Biochemist: The target is a DUF1257 domain-containing protein: MTEPKFDLPPKAPPEVVAERDALADEVCRELARTGLPVHRGDLDDSAEKRPGARVHVTPFVDGGVYVNWTTNAELRDTALDLFAQGIDYADPPPVLRHYNSVLQHMRAALSEILASAGFEVTEPDRHGHGSMIQVKGFRP

The starting design is a 91-residue minibinder: SIIKYIFKIIKLIAEFEKLVKEIMKKDEDDKVKEISEIYLEFVIKIDKILEKFIEEDDDDDNQYASIVFNLVILFLEKKYEKLMKKVKKSQ

Backbone model:
Amino acid sequence: MTEPKFDLPPKAPPEVVAERDALADEVCRELARTGLPVHRGDLDDSAEKRPGARVHVTPFVDGGVYVNWTTNAELRDTALDLFAQGIDYADPPPVLRHYNSVLQHMRAALSEILASAGFEVTEPDRHGHGSMIQVKGFRP
Amino acid sequence: SIIKYIFKIIKLIAEFEKLVKEIMKKDEDDKVKEISEIYLEFVIKIDKILEKFIEEDDDDDNQYASIVFNLVILFLEKKYEKLMKKVKKSQ
């Protein structure tokens, strides 16, 4: 019955974080080479999220390199407005289904593109849920 | 059920907000970096909660869960973006 409070894990050693930074840069390079918009999301100071692939490094001992997909703000704002109006579970509005489908398909595509390039990625589950793919290394 | 996992997510969001308030009280220069690192850790923990929900849930809840989950993450992103604008202006 005791729930632990949220505790931040300790930071990883600097050399481990540097390895994650190098891996993240390689991921960005490969995604850019395929023609996808991509940037380091953890290094971007801009207030507005740019659409495309975002690559993140987390510095904690349980951290790593993570990739997700960001849609244009117009689609995100439309989805939020419809959600705020309330939705029928049995018949979600087409725009919400579309938004979800875009995230699911782009997550799967990013995972498959990176795997084919030789990166070791966490396989998406068979339903494509979750927002982040973890890249564990490069296996040429 | 999904209600159990919603409570876990609400608790994580409350803990994130508490940590941010503590960071904002300090007279330090690296608030943007520290808050962004904590935010990413929270997003990853929320992703893990969804993975457990999908593994444990029946088919009826699963049909809606990904839409709701993606909207919860999007809502959190919007709150985070507003927060970071305020943090940058205060520094």

Where do they meet?

Structural biologist: Binder helix 2 lies across target strand residues H56 and Y66 and the loops around F60 and H129. Helix 3 meets the target's helices, including L80, F83 and L96, while helix 1 touches target F6. Every structure and binding outcome here is computed from a modelled interface, not measured.

Biochemist: Binder L74 rests against target R76, L80 and Y99. Assume L74M is introduced. Is binding predicted to drop?

Structural biologist: No, it's predicted to stay level. Methionine keeps those neighbours and adds target A79, apparently an equivalent hydrophobic fit. Leucine stays.

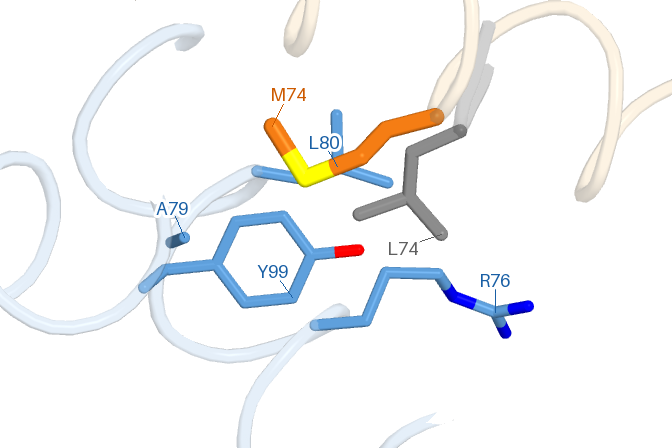
L74M beside target R76, A79, L80 and Y99, with the old side chain gray, the new one orange and target residues blue. Here and below, any dashes link polar atoms that lie close in one sampled model; some don't hold up in repeat predictions, and the text doesn't count them.

Biochemist: Binder D47 hydrogen-bonds to target S131 and M132. Does D47V leave affinity intact?

Structural biologist: Yes, predicted affinity is intact. Valine touches target G130 but loses the hydrogen bonds, perhaps offset by no longer burying a charge. It isn't kept.

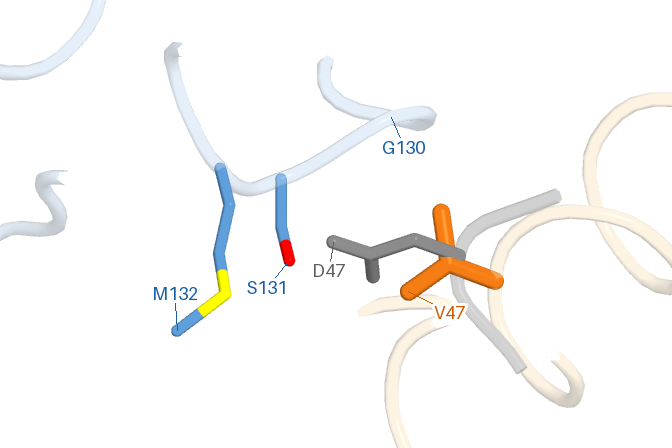
D47V with target G130, S131 and M132.

Biochemist: Binder S66 hydrogen-bonds to target N100. Predict how S66Y affects complex formation.

Structural biologist: It's predicted to be unaffected. Tyrosine reaches target Q104, H129 and the G128 backbone, but extra contacts bring no evident benefit. Serine stays.

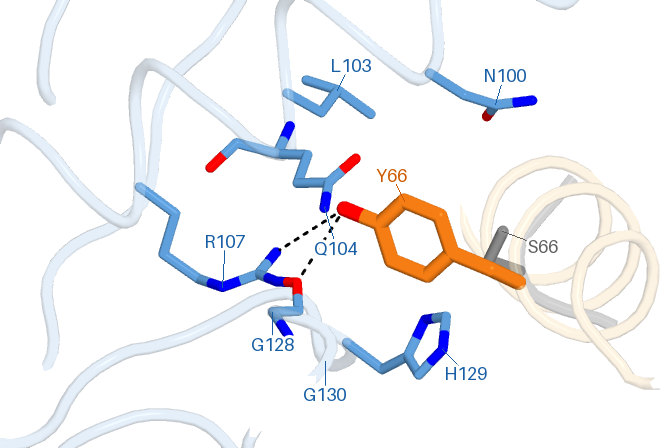
S66Y with target N100, Q104, G128 and H129.

Biochemist: Binder E77 forms salt bridges with target K49 and R54. What is E77Q's predicted effect?

Structural biologist: None. Glutamine only grazes target R76, suggesting those bridges contribute little overall. Glutamate remains.

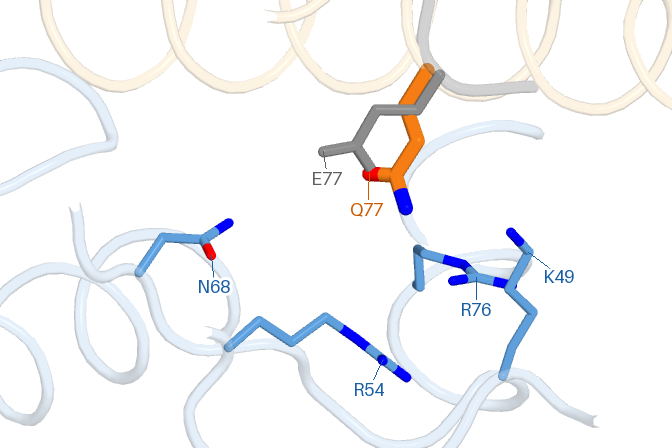
E77Q with target K49, R54 and R76.

Biochemist: Binder K78 pairs with target D77, near R76 and against L80. With K78R, is binding predicted to drop?

Structural biologist: No, it's expected to hold. Arginine keeps only the L80 contact, so losing both an attraction and a repulsion may cancel out. Lysine stays.

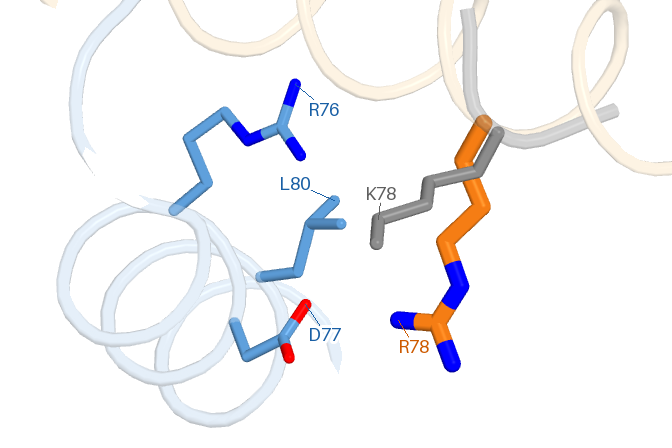
K78R with target R76, D77 and L80.

Biochemist: Binder S36, in helix 2, has no lasting target contact. Does S36Y leave affinity unchanged?

Structural biologist: No, predicted affinity increases. Tyrosine lies against target G41 and D42, hydrogen-bonding to the D42 backbone and H56. Its long, hydroxyl-tipped ring probably spans a gap serine cannot. This becomes the current lead.

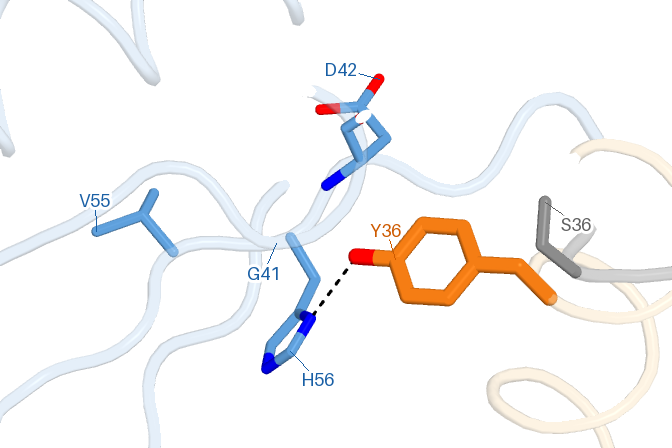
S36Y with target G41, D42 and H56.

Biochemist: Binder M84, in helix 3, also lacks a regular partner. How should M84K affect complex formation?

Structural biologist: No change is predicted. Lysine bonds to target E48 and the D45 backbone, but water may compete for these polar groups. It isn't carried forward.

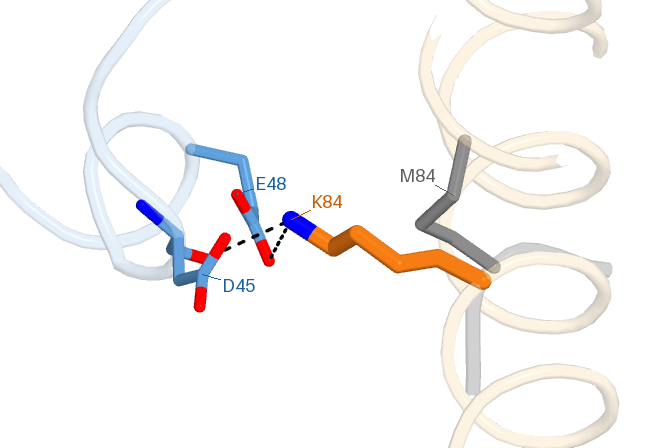
M84K with target D45 and E48.

Biochemist: In the current lead, E81 forms a salt bridge with target R76. A verdict on E81P?

Structural biologist: Decline, and the predicted loss is large. Proline merely brushes target D45, and binder E77 also loses its bridge to R76. Lacking a backbone amide hydrogen, proline probably disrupts helix 3. Glutamate stays.

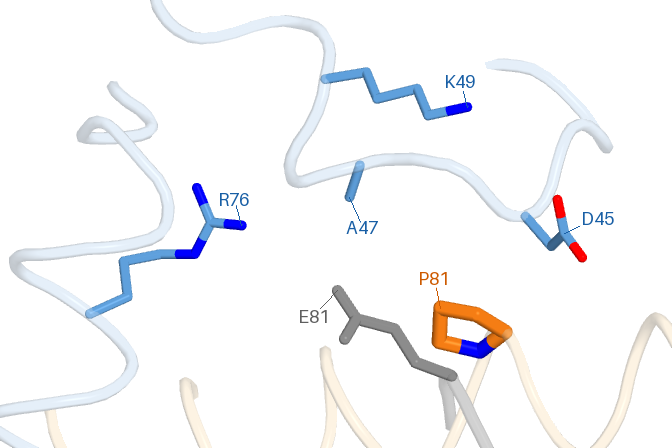
E81P with target D45 and R76.

Biochemist: Binder K18, in helix 1, makes no consistent target contact. Suppose the next step is K18Q. Is binding predicted to fall?

Structural biologist: No, it's predicted to stay level. Glutamine doesn't engage the target either, which likely explains why. Lysine remains.

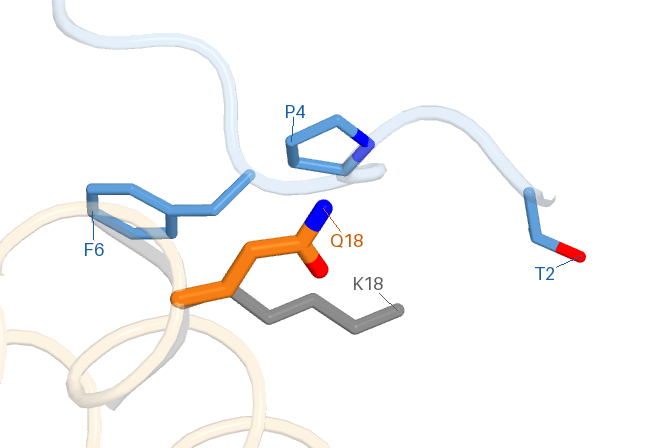
K18Q with target T2, P4 and F6.

Biochemist: Binder Y36 contacts target G41, D42 and H56, while binder L71 nestles against target F83 and L96. Does Y36N+L71G leave affinity intact?

Structural biologist: No, predicted affinity drops. Asparagine scarcely reaches D42, and glycine hardly meets F83. Lost packing or glycine's helix-loosening tendency could be responsible, but this step cannot separate the mutations. Neither is kept.

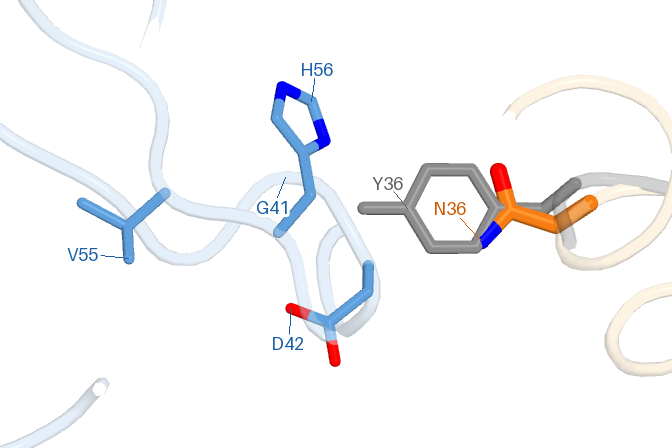
Y36N with target G41, D42 and H56.

Biochemist: Binder S66 now hydrogen-bonds to target N100 and Q104. Predict the effect of S66T on complex formation.

Structural biologist: It's predicted to be unaffected. Threonine only skims both residues, suggesting those bonds are dispensable. Serine stays.

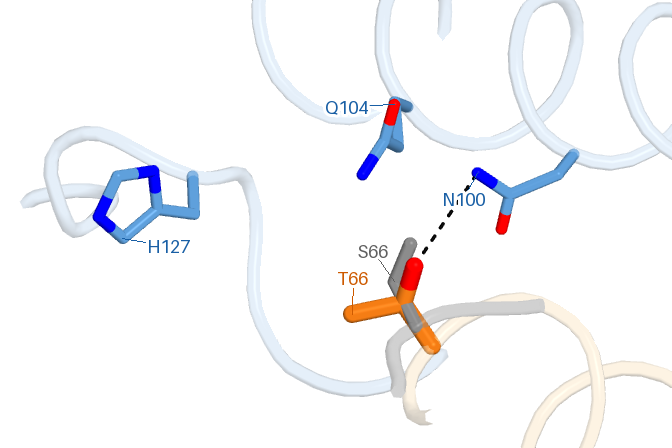
S66T with target N100 and Q104.

Biochemist: Binder K88 lightly touches target D45, S46 and A47. K88Y's predicted consequence?

Structural biologist: None. Tyrosine hydrogen-bonds to the target backbone at L43 and D44, but binder L50 loses target H129 and binder K78 loses target D77. Gains and losses may balance, and lysine remains.

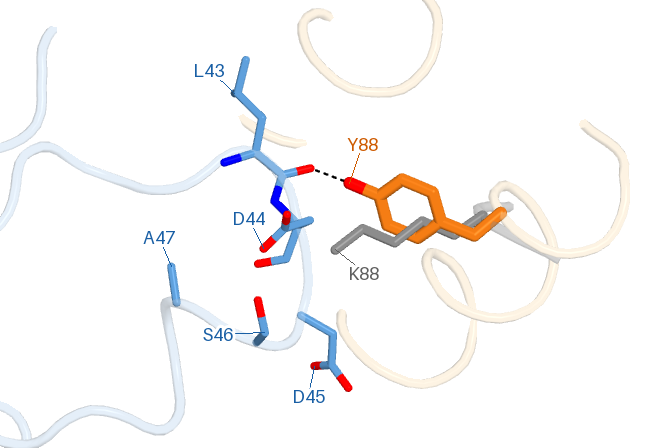
K88Y with target L43, D44 and D45.

Biochemist: Binder L50, in helix 2, leans on target H129. Assuming L50Q, is binding predicted to drop?

Structural biologist: No, it's predicted to rise. Glutamine keeps that contact and hydrogen-bonds to the target's G130 backbone, so its amide probably suits this loop better than a purely nonpolar group. L50Q joins S36Y in the current lead.

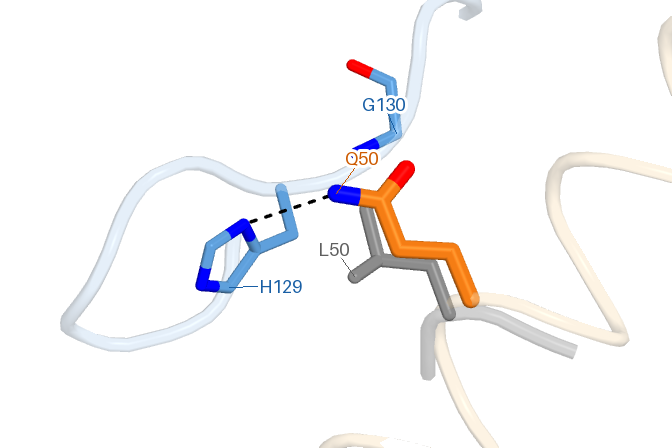
L50Q with target H129 and G130.

Biochemist: Binder Y39, also in helix 2, has no persistent target partner. Does affinity survive Y39M intact?

Structural biologist: No, modelled affinity drops. Methionine has no partner either. Elsewhere, binder Q50 and E77 lose their bonds to target G130 and R76, although helix 2 gains contact with target F6. Direct contacts don't explain the decline; tyrosine may support the binder's shape, and it stays.

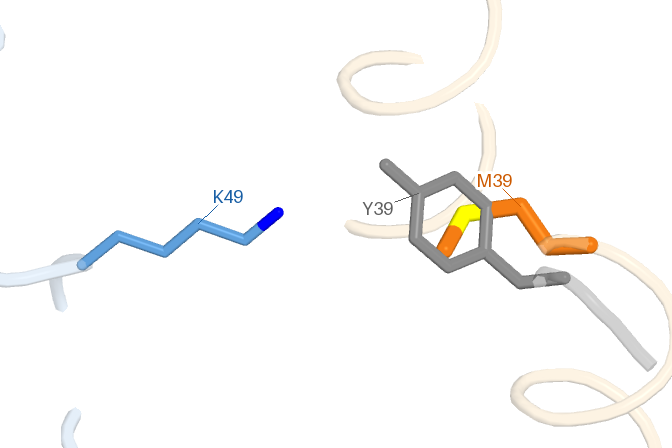
Y39M with target K49.

Biochemist: Binder E41 touches target P9 and F60, close to the like-charged D62. Binder Y64, in helix 3, touches target Y89. What does E41Y+Y64E do to complex formation?

Structural biologist: It's predicted to be favoured. Y41 covers target L8, P9 and F60 without the charge repulsion. E64 contacts target Y89, A90 and P92 and forms a salt bridge with R97. Binder D60 also gains a backbone hydrogen bond to target H127. Better packing and charge matching plausibly help, though neither mutation can be credited alone. Both enter the current lead.

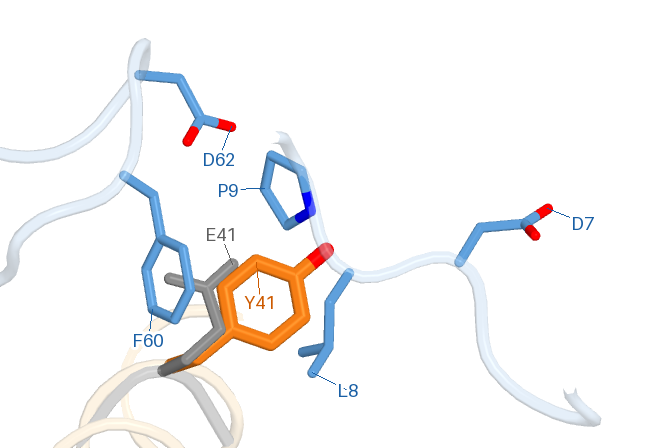
E41Y with target L8, P9, F60 and D62.

Biochemist: Binder E37 sits against target P59. A verdict on the predicted effect of E37D?

Structural biologist: None. Aspartate touches target P59 and F60, while binder K88 loses a salt bridge to target D45. The shorter acid seems to serve equally well, but isn't adopted.

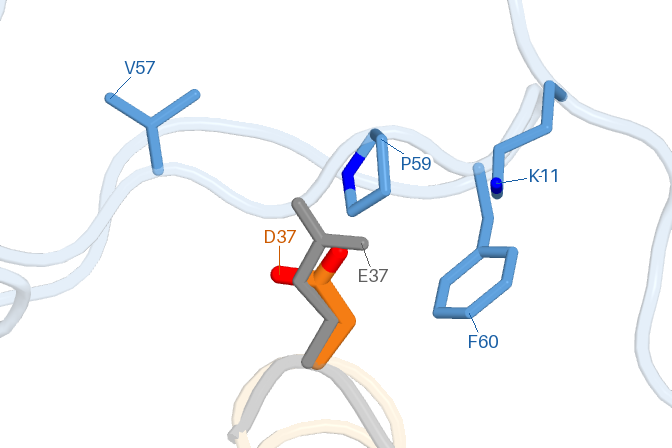
E37D with target P59 and F60.

Biochemist: Which design is best overall?

Structural biologist: The one carrying S36Y+E41Y+L50Q+Y64E, with a confidently modelled interface and far better predicted binding than the start: SIIKYIFKIIKLIAEFEKLVKEIMKKDEDDKVKEIYEIYLYFVIKIDKIQEKFIEEDDDDDNQEASIVFNLVILFLEKKYEKLMKKVKKSQ

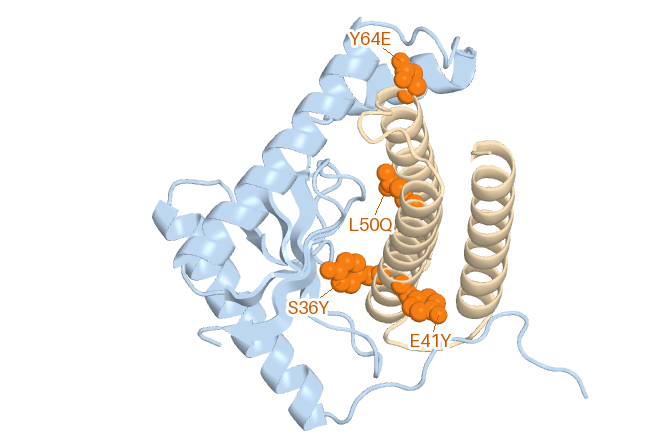
The final complex, with the target pale blue, the binder pale orange and the mutated side chains as orange spheres.

Biochemist: So what does this target want from a binder?

Structural biologist: The predictions favour a hydrophobic face with well-placed polar groups. Binder L40 and I44 cover the target's strands, while binder I67, L71 and L74 meet its helices, with methionine tolerated at 74. Most of those roles are inferred from contacts alone.

Around them, the models favour tyrosine at binder position 36, reaching target D42 and H56, and glutamine at 50, bonding to the target's G130 backbone. They also favour, as a pair, tyrosine at 41 against target L8, P9 and F60, and glutamate at 64 beside target R97. Extra contacts from binder positions 66, 84 and 88 bring no predicted gain. The predictions argue against proline at 81, shrinking 36 and 71 together, and swapping binder Y39 for methionine, even though it has no steady hold on the target.